Student: What chemical problem does this site on bacterial Tail protein X pose?

Tutor: It mixes greasy side chains with acidic ones, so a binder must cover the former without stranding the latter away from polar partners. Our structures and outcomes are model predictions, plausible estimates rather than measurements.

Student: Here is the target: MRTVKTLSGDTWDVIAWRIWGDGADQAHMADLVDANPQHIDTAIFAGNVEIIVPEVEDAEPVSIPPWRQ

And the starting minibinder, our first reference: SELEREIRLLKLMIEMTKYYIEQVEEAKKNGEPVDIKPKFGPHELGIEVKPFEPSNPILESEKEKERYYNYLKEVLKKLEEALKEAEALQ

The two are predicted to dock like this:
Amino acid sequence: MRTVKTLSGDTWDVIAWRIWGDGADQAHMADLVDANPQHIDTAIFAGNVEIIVPEVEDAEPVSIPPWRQ
Amino acid sequence: SELEREIRLLKLMIEMTKYYIEQVEEAKKNGEPVDIKPKFGPHELGIEVKPFEPSNPILESEKEKERYYNYLKEVLKKLEEALKEAEALQ
């Protein structure tokens, strides 16, 4: 199971971006939050907190950028 | 429920956005640069906001910091509206 450690001041979007890069979106962030229910009420992290990285399924090509059709 | 999950995510995004606003306020006060954060949430929630497209992710000018500040305030407003709508459905 893959995990990452937070940096002080990290928010969920920053953590998701660090994991998945420029392709990160709200669905990735939501999956990240769901995988870590112990942190459900945390918006801003202290440093060195362990976050479980879920395996994400490949998004359908149209689901995230629906206007590309 | 999916509605309860949506409400929790909206609350997190609101708190994160408030934190970013505070960081920009502090940077403006101290004359410090500010890193912009990854854009998430607004367009996937169907929320329309004026785009914020800086040439550099590190904002040093007061004009760019003010533009980013105003963008974050608009994002916060839209997230709070979405939360009110979601809570009304409970």
């Amino acid at each position: 199971m893959r995990t990452v450690k937070t940096l002080s001041g990290d928010t969920w979007d920053v953590i998701a971006w660090r994991i998945w890069g420029d392709g990160a979106d709200q669905a990735h962030m939501a999956d990240l939050v769901d995988a870590n229910p112990q942190h459900i009420d945390t918006a801003i992290f202290a440093g060195n907190v362990e976050i479980i990285v879920p395996e994400v399924e490949d998004a359908e090509p149209v689901s995230i950028p629906p206007w590309r059709q | 429920s999916e509605l309860e999950r949506e409400i929790r995510l909206l609350k997190l995004m609101i708190e994160m956005t408030k934190y970013y606003i505070e960081q920009v306020e502090e940077a403006k006060k101290n004359g410090e640069p500010v890193d912009i954060k990854p854009k998430f949430g607004p367009h996937e929630l169907g929320i329309e906001v004026k785009p914020f497209e800086p040439s550099n992710p590190i904002l040093e000018s007061e004009k760019e910091k003010e533009r980013y500040y105003n963008y974050l305030k608009e994002v916060l407003k839209k997230l709070e509206e979405a939360l009110k709508e979601a809570e009304a459905l409970q």

What happens with Arg8Lys, Tyr20Arg, Pro38Lys and Lys39Leu together?

Tutor: Predicted affinity decreases. Binder Tyr20 hydrogen-bonded to target Thr11 and Asp13, whereas arginine offers only a salt bridge to Asp13. Position 38 leaves target Val14 and Trp17. Lys8 still meets target Ile40, and Leu39 only grazes the surface. No single edit can be blamed.

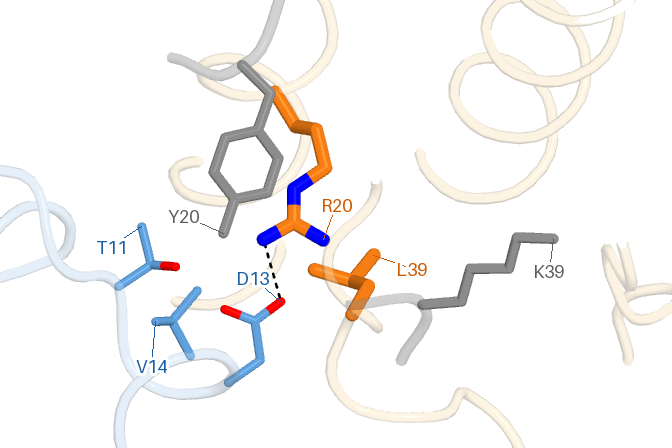
Tyr20Arg and Lys39Leu near target Thr11, Asp13 and Val14, with old side chains gray, new ones orange and target residues blue. Throughout, dashed lines are the polar contacts of just the one model drawn; the text goes by what most predictions agree on, which may be fewer bonds.

Student: What about Glu44Gly, in the binder's loop?

Tutor: Predicted affinity is essentially unchanged. Glycine removes a negative charge near target Asp25 but gives up most contact with Gln26, so the effects may cancel. Glu44 stays.

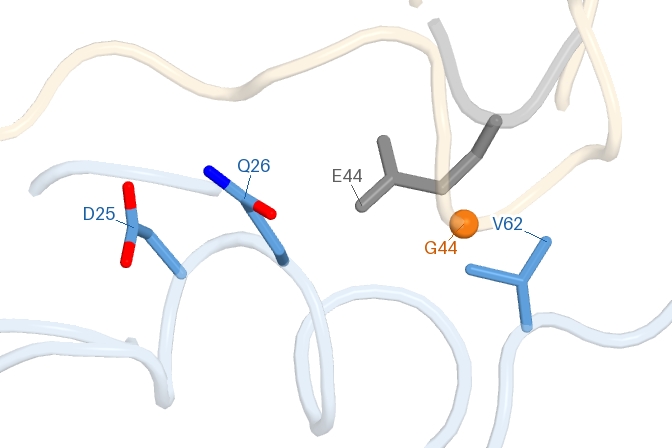
Glu44Gly near target Asp25, Gln26 and Val62.

Student: And Arg8His, Met16Gln, Tyr19Leu and Pro38Ser?

Tutor: That variant badly underperforms in silico, with no reliable placement on the target. Binder Met16 lay against target Thr11, Trp12, Asp13 and Ala43, and Tyr19 against Ile44. Disturbing that cover could be costly, but the edits cannot be separated.

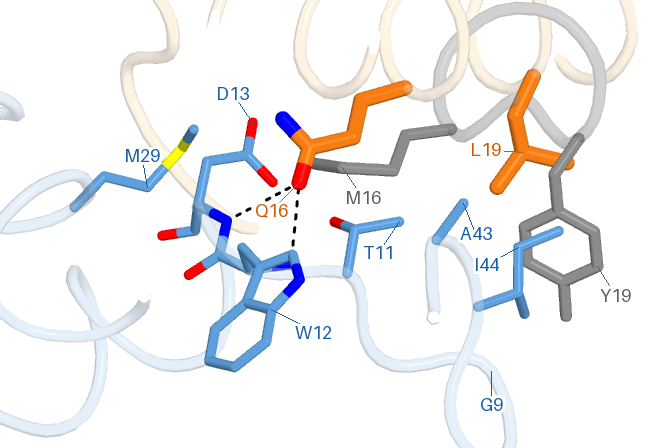
Met16Gln and Tyr19Leu with target residues including Trp12, Ala43 and Ile44.

Student: Suppose Met16Gln comes with Arg8Trp, Pro38Phe and Phe40Lys.

Tutor: Predicted affinity decreases sharply, and the binding geometry is again uncertain. Both variants put a polar amide at position 16, beside target Trp12. That is suggestive, though both also alter binder positions 8 and 38.

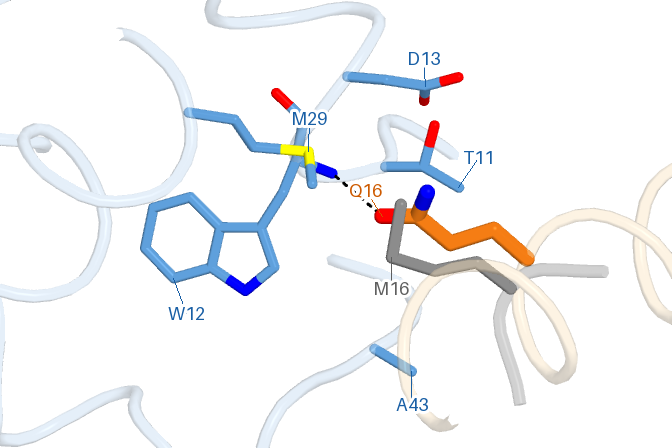
Met16Gln amid target Thr11, Trp12, Asp13, Met29 and Ala43.

Student: How does Tyr19Arg fare alone?

Tutor: It underperforms by a wide margin in silico. Both side chains reach target Ile44 from the binder's first helix, so contacts alone don't explain it. Presumably an aromatic ring suits that greasy neighbor better than a flexible, charged chain.

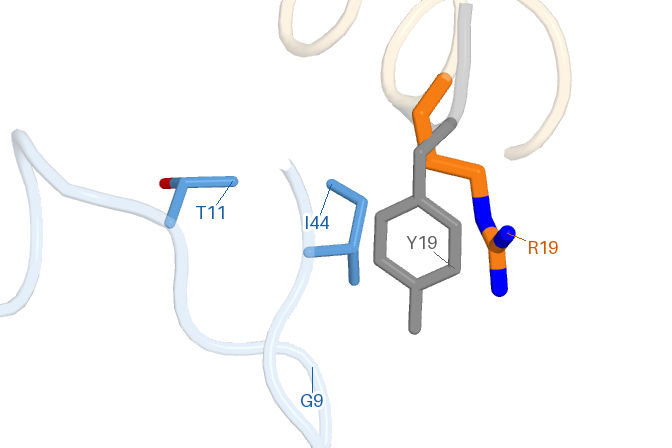
Tyr19Arg beside target Gly9, Thr11 and Ile44.

Student: What does Arg8Ile do, earlier in that helix?

Tutor: Predicted affinity increases, and this becomes the reference. The partner is still target Ile40, but a branched hydrocarbon probably matches it better than arginine, whose charge prefers water.

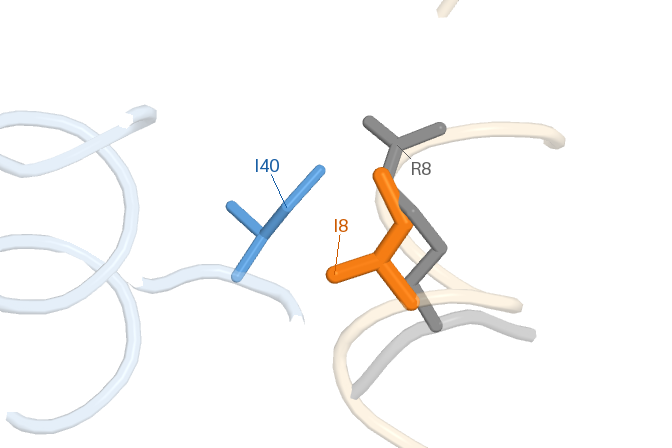
Arg8Ile next to target Ile40.

Student: And Met13Gln?

Tutor: It holds level in silico and is not adopted. Glutamine rests against target Met29 as methionine did, so a polar chain of similar length seems tolerable in this setting.

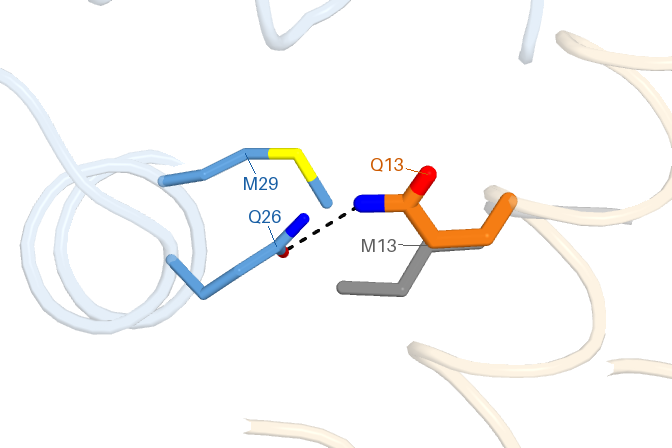
Met13Gln near target Gln26 and Met29.

Student: What about Glu6Ile?

Tutor: This variant outperforms the reference in silico and replaces it. Glutamate had no lasting partner, while isoleucine meets Pro66 and Trp67 in the target's tail, plausibly offering them a nonpolar resting place. Binder Ile47 also reaches Trp67, Met16 picks up target Met29, and Glu44 hydrogen-bonds to target Ala30's backbone.

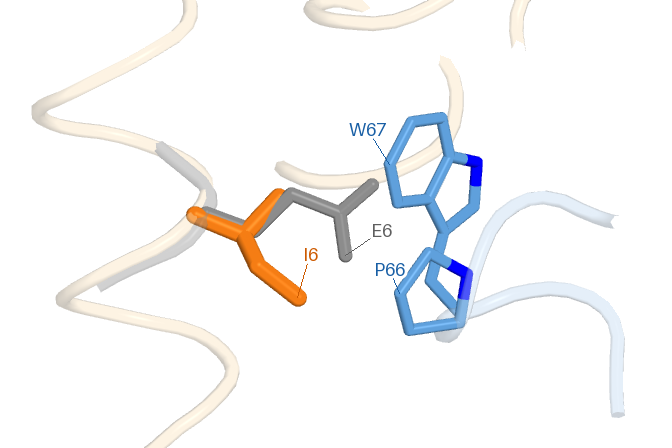
Glu6Ile with target Pro66 and Trp67, the old binder overlaid on the new pose.

Student: How does Met13Gln behave with Ile6 present?

Tutor: Now predicted affinity decreases. Contact with target Met29 persists, but binder Glu44 loses its hydrogen bond to Ala30. The edit's effect apparently depends on its surroundings.

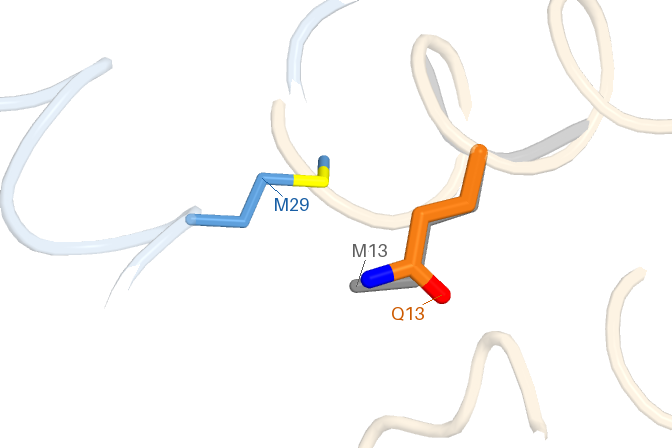
Met13Gln beside target Met29.

Student: What if the loop gets Phe40Ala?

Tutor: Predicted affinity barely moves, and the reference stands. The ring lay against target Asp13, while alanine makes no persistent contact. A phenyl group is an indifferent partner for a carboxylate, so perhaps little is lost.

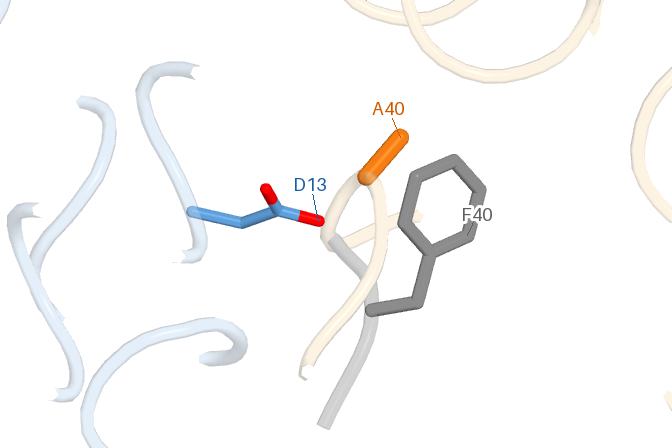
Phe40Ala near target Asp13, the old binder overlaid on the new pose.

Student: And next door, Gly41Asp?

Tutor: It underperforms in silico. Neither residue holds onto the target, so the effect looks indirect, perhaps through loop shape. Binder Glu44 loses its bond to target Ala30 and sits near the like-charged Asp25, and Met16 leaves target Met29. A new salt bridge from binder Arg5 to target Asp31 evidently doesn't compensate.

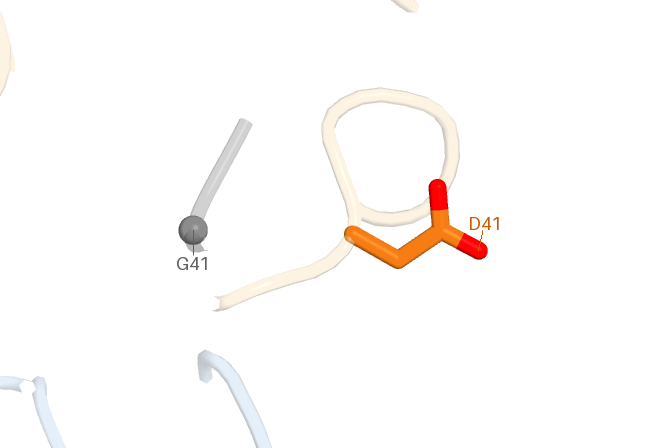
Gly41Asp, the old binder overlaid on the new pose, with no target residue near enough to show.

Student: What comes of Leu10Phe?

Tutor: Predicted affinity decreases. Leucine touched target Trp67, but phenylalanine does not, and binder Ile6 and Ile47 lose the tail too. The bulkier ring may spoil the surface where it settled.

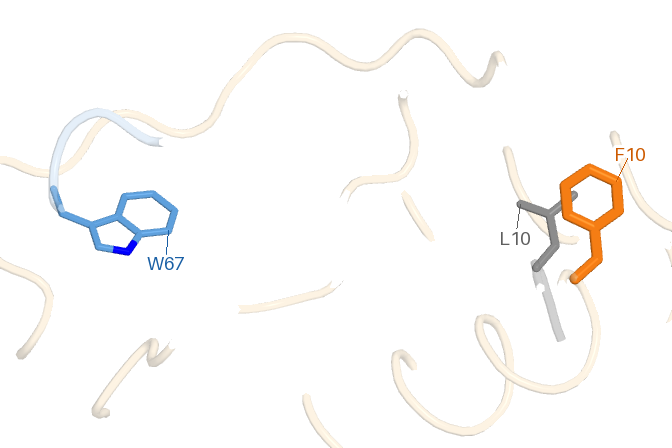
Leu10Phe with target Trp67.

Student: Consider Met13Gln, Ile36Val, Lys39Ser and Phe40Ala together.

Tutor: Predicted affinity increases, giving a new reference. The edited residues make at most glancing contact, but the loop resettles: binder Pro38 meets target Asp13, Pro42 covers Met29, and His43 forms a backbone-to-backbone hydrogen bond with Gln26. Some tail contacts and the Glu44 bond disappear. Smaller side chains may let the loop fit closer, though no edit earns individual credit.

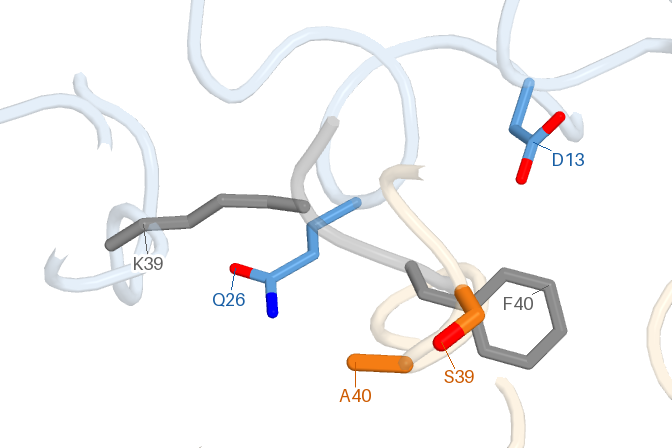
Lys39Ser and Phe40Ala near target Asp13 and Gln26, the old binder overlaid on the new pose.

Student: From there, what does Gln13Phe do?

Tutor: It brings a steep decrease in predicted affinity. Glutamine only brushed target Asp13 and Met29. Phenylalanine presses on Met29, while binder Pro42 loses that residue and His43 loses its backbone bond. The ring probably crowds out the loop.

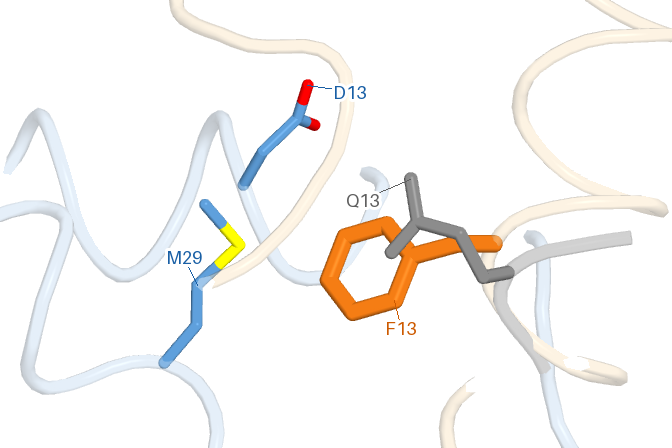
Gln13Phe beside target Asp13 and Met29.

Student: How about Leu9Met, Leu12His, Tyr19Phe and Pro42Lys?

Tutor: Together they heavily underperform in silico. Binder Leu12 nestled among target Trp12, Val33 and Ala43. Histidine keeps Trp12 and hydrogen-bonds to target Ile40's backbone, but abandons the other two. Lys42 also loses target Met29, while Met9 and Phe19 retain the old partners. Lost nonpolar packing is a plausible cause, though not an isolated one.

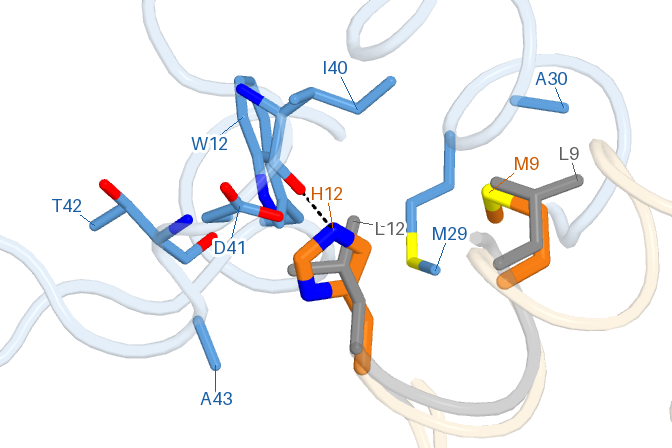
Leu12His and Leu9Met with target residues including Trp12, Met29, Ile40 and Ala43.

Student: And Tyr20Lys, Ser39Gln, Gly41Asp and His43Glu?

Tutor: Predicted affinity decreases greatly. Lys20 trades tyrosine's packing and hydrogen bonds at target Thr11 and Asp13 for a salt bridge to Asp13. Gln39 and Asp41 scarcely reach the target, Glu43 loses the backbone bond to Gln26, and both loop prolines lose contacts, although binder Gln13 and Glu44 now bond to Gln26. Added acids may suit this acidic region poorly, but the causes are entangled.

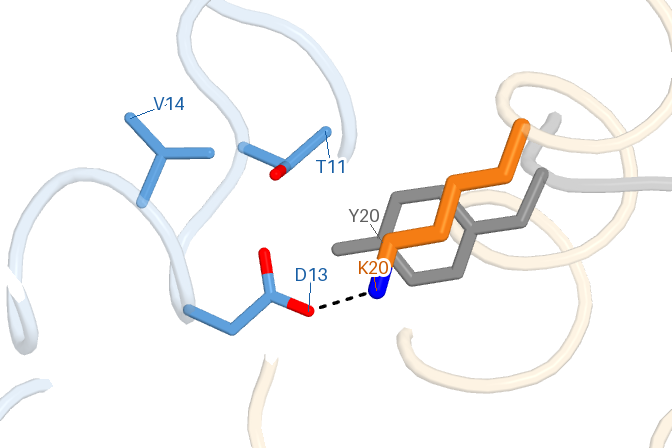
Tyr20Lys near target Thr11, Asp13 and Val14.

Student: Which design comes out best overall?

Tutor: The one carrying Glu6Ile, Arg8Ile, Met13Gln, Ile36Val, Lys39Ser and Phe40Ala. It far outperforms the start in silico, with a confidently modelled interface: SELERIIILLKLQIEMTKYYIEQVEEAKKNGEPVDVKPSAGPHELGIEVKPFEPSNPILESEKEKERYYNYLKEVLKKLEEALKEAEALQ

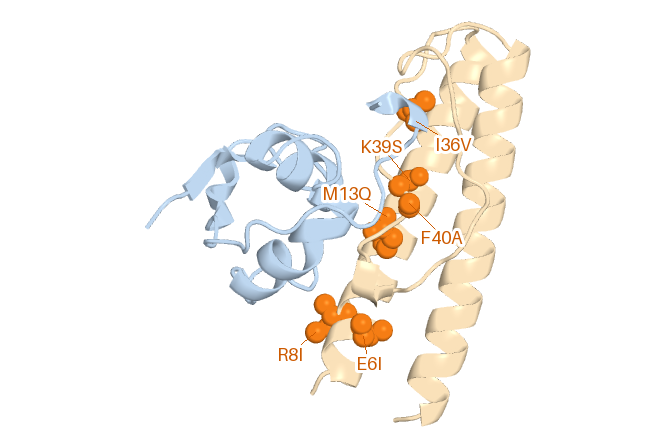
The final complex, target pale blue and binder pale orange, with side chains that differ from the start as orange spheres.

Student: So what does this target want from a binder?

Tutor: The predictions favor a largely nonpolar helix face: Ile8 on target Ile40, Leu9 on Ala30 and Val33, Leu12 and Met16 around Trp12 and Ala43, and aromatic Tyr19 on Ile44. At its ends, binder Arg5 pairs with target Asp34, and Tyr20 hydrogen-bonds to Thr11 and Asp13. Some of these preferences rest only on persistent contacts or combined edits. Isoleucine helped at binder position 6, though the target's tail is not a firm part of the final interface.

They also favor a loop with small side chains at 39 to 41, Pro42 on target Met29, and a backbone bond to Gln26. They discourage phenylalanine at binder positions 10 and 13, arginine at 19 and aspartate at 41, and, more tentatively, polar residues at 12 and 16 or swapping Tyr20 for a salt bridge.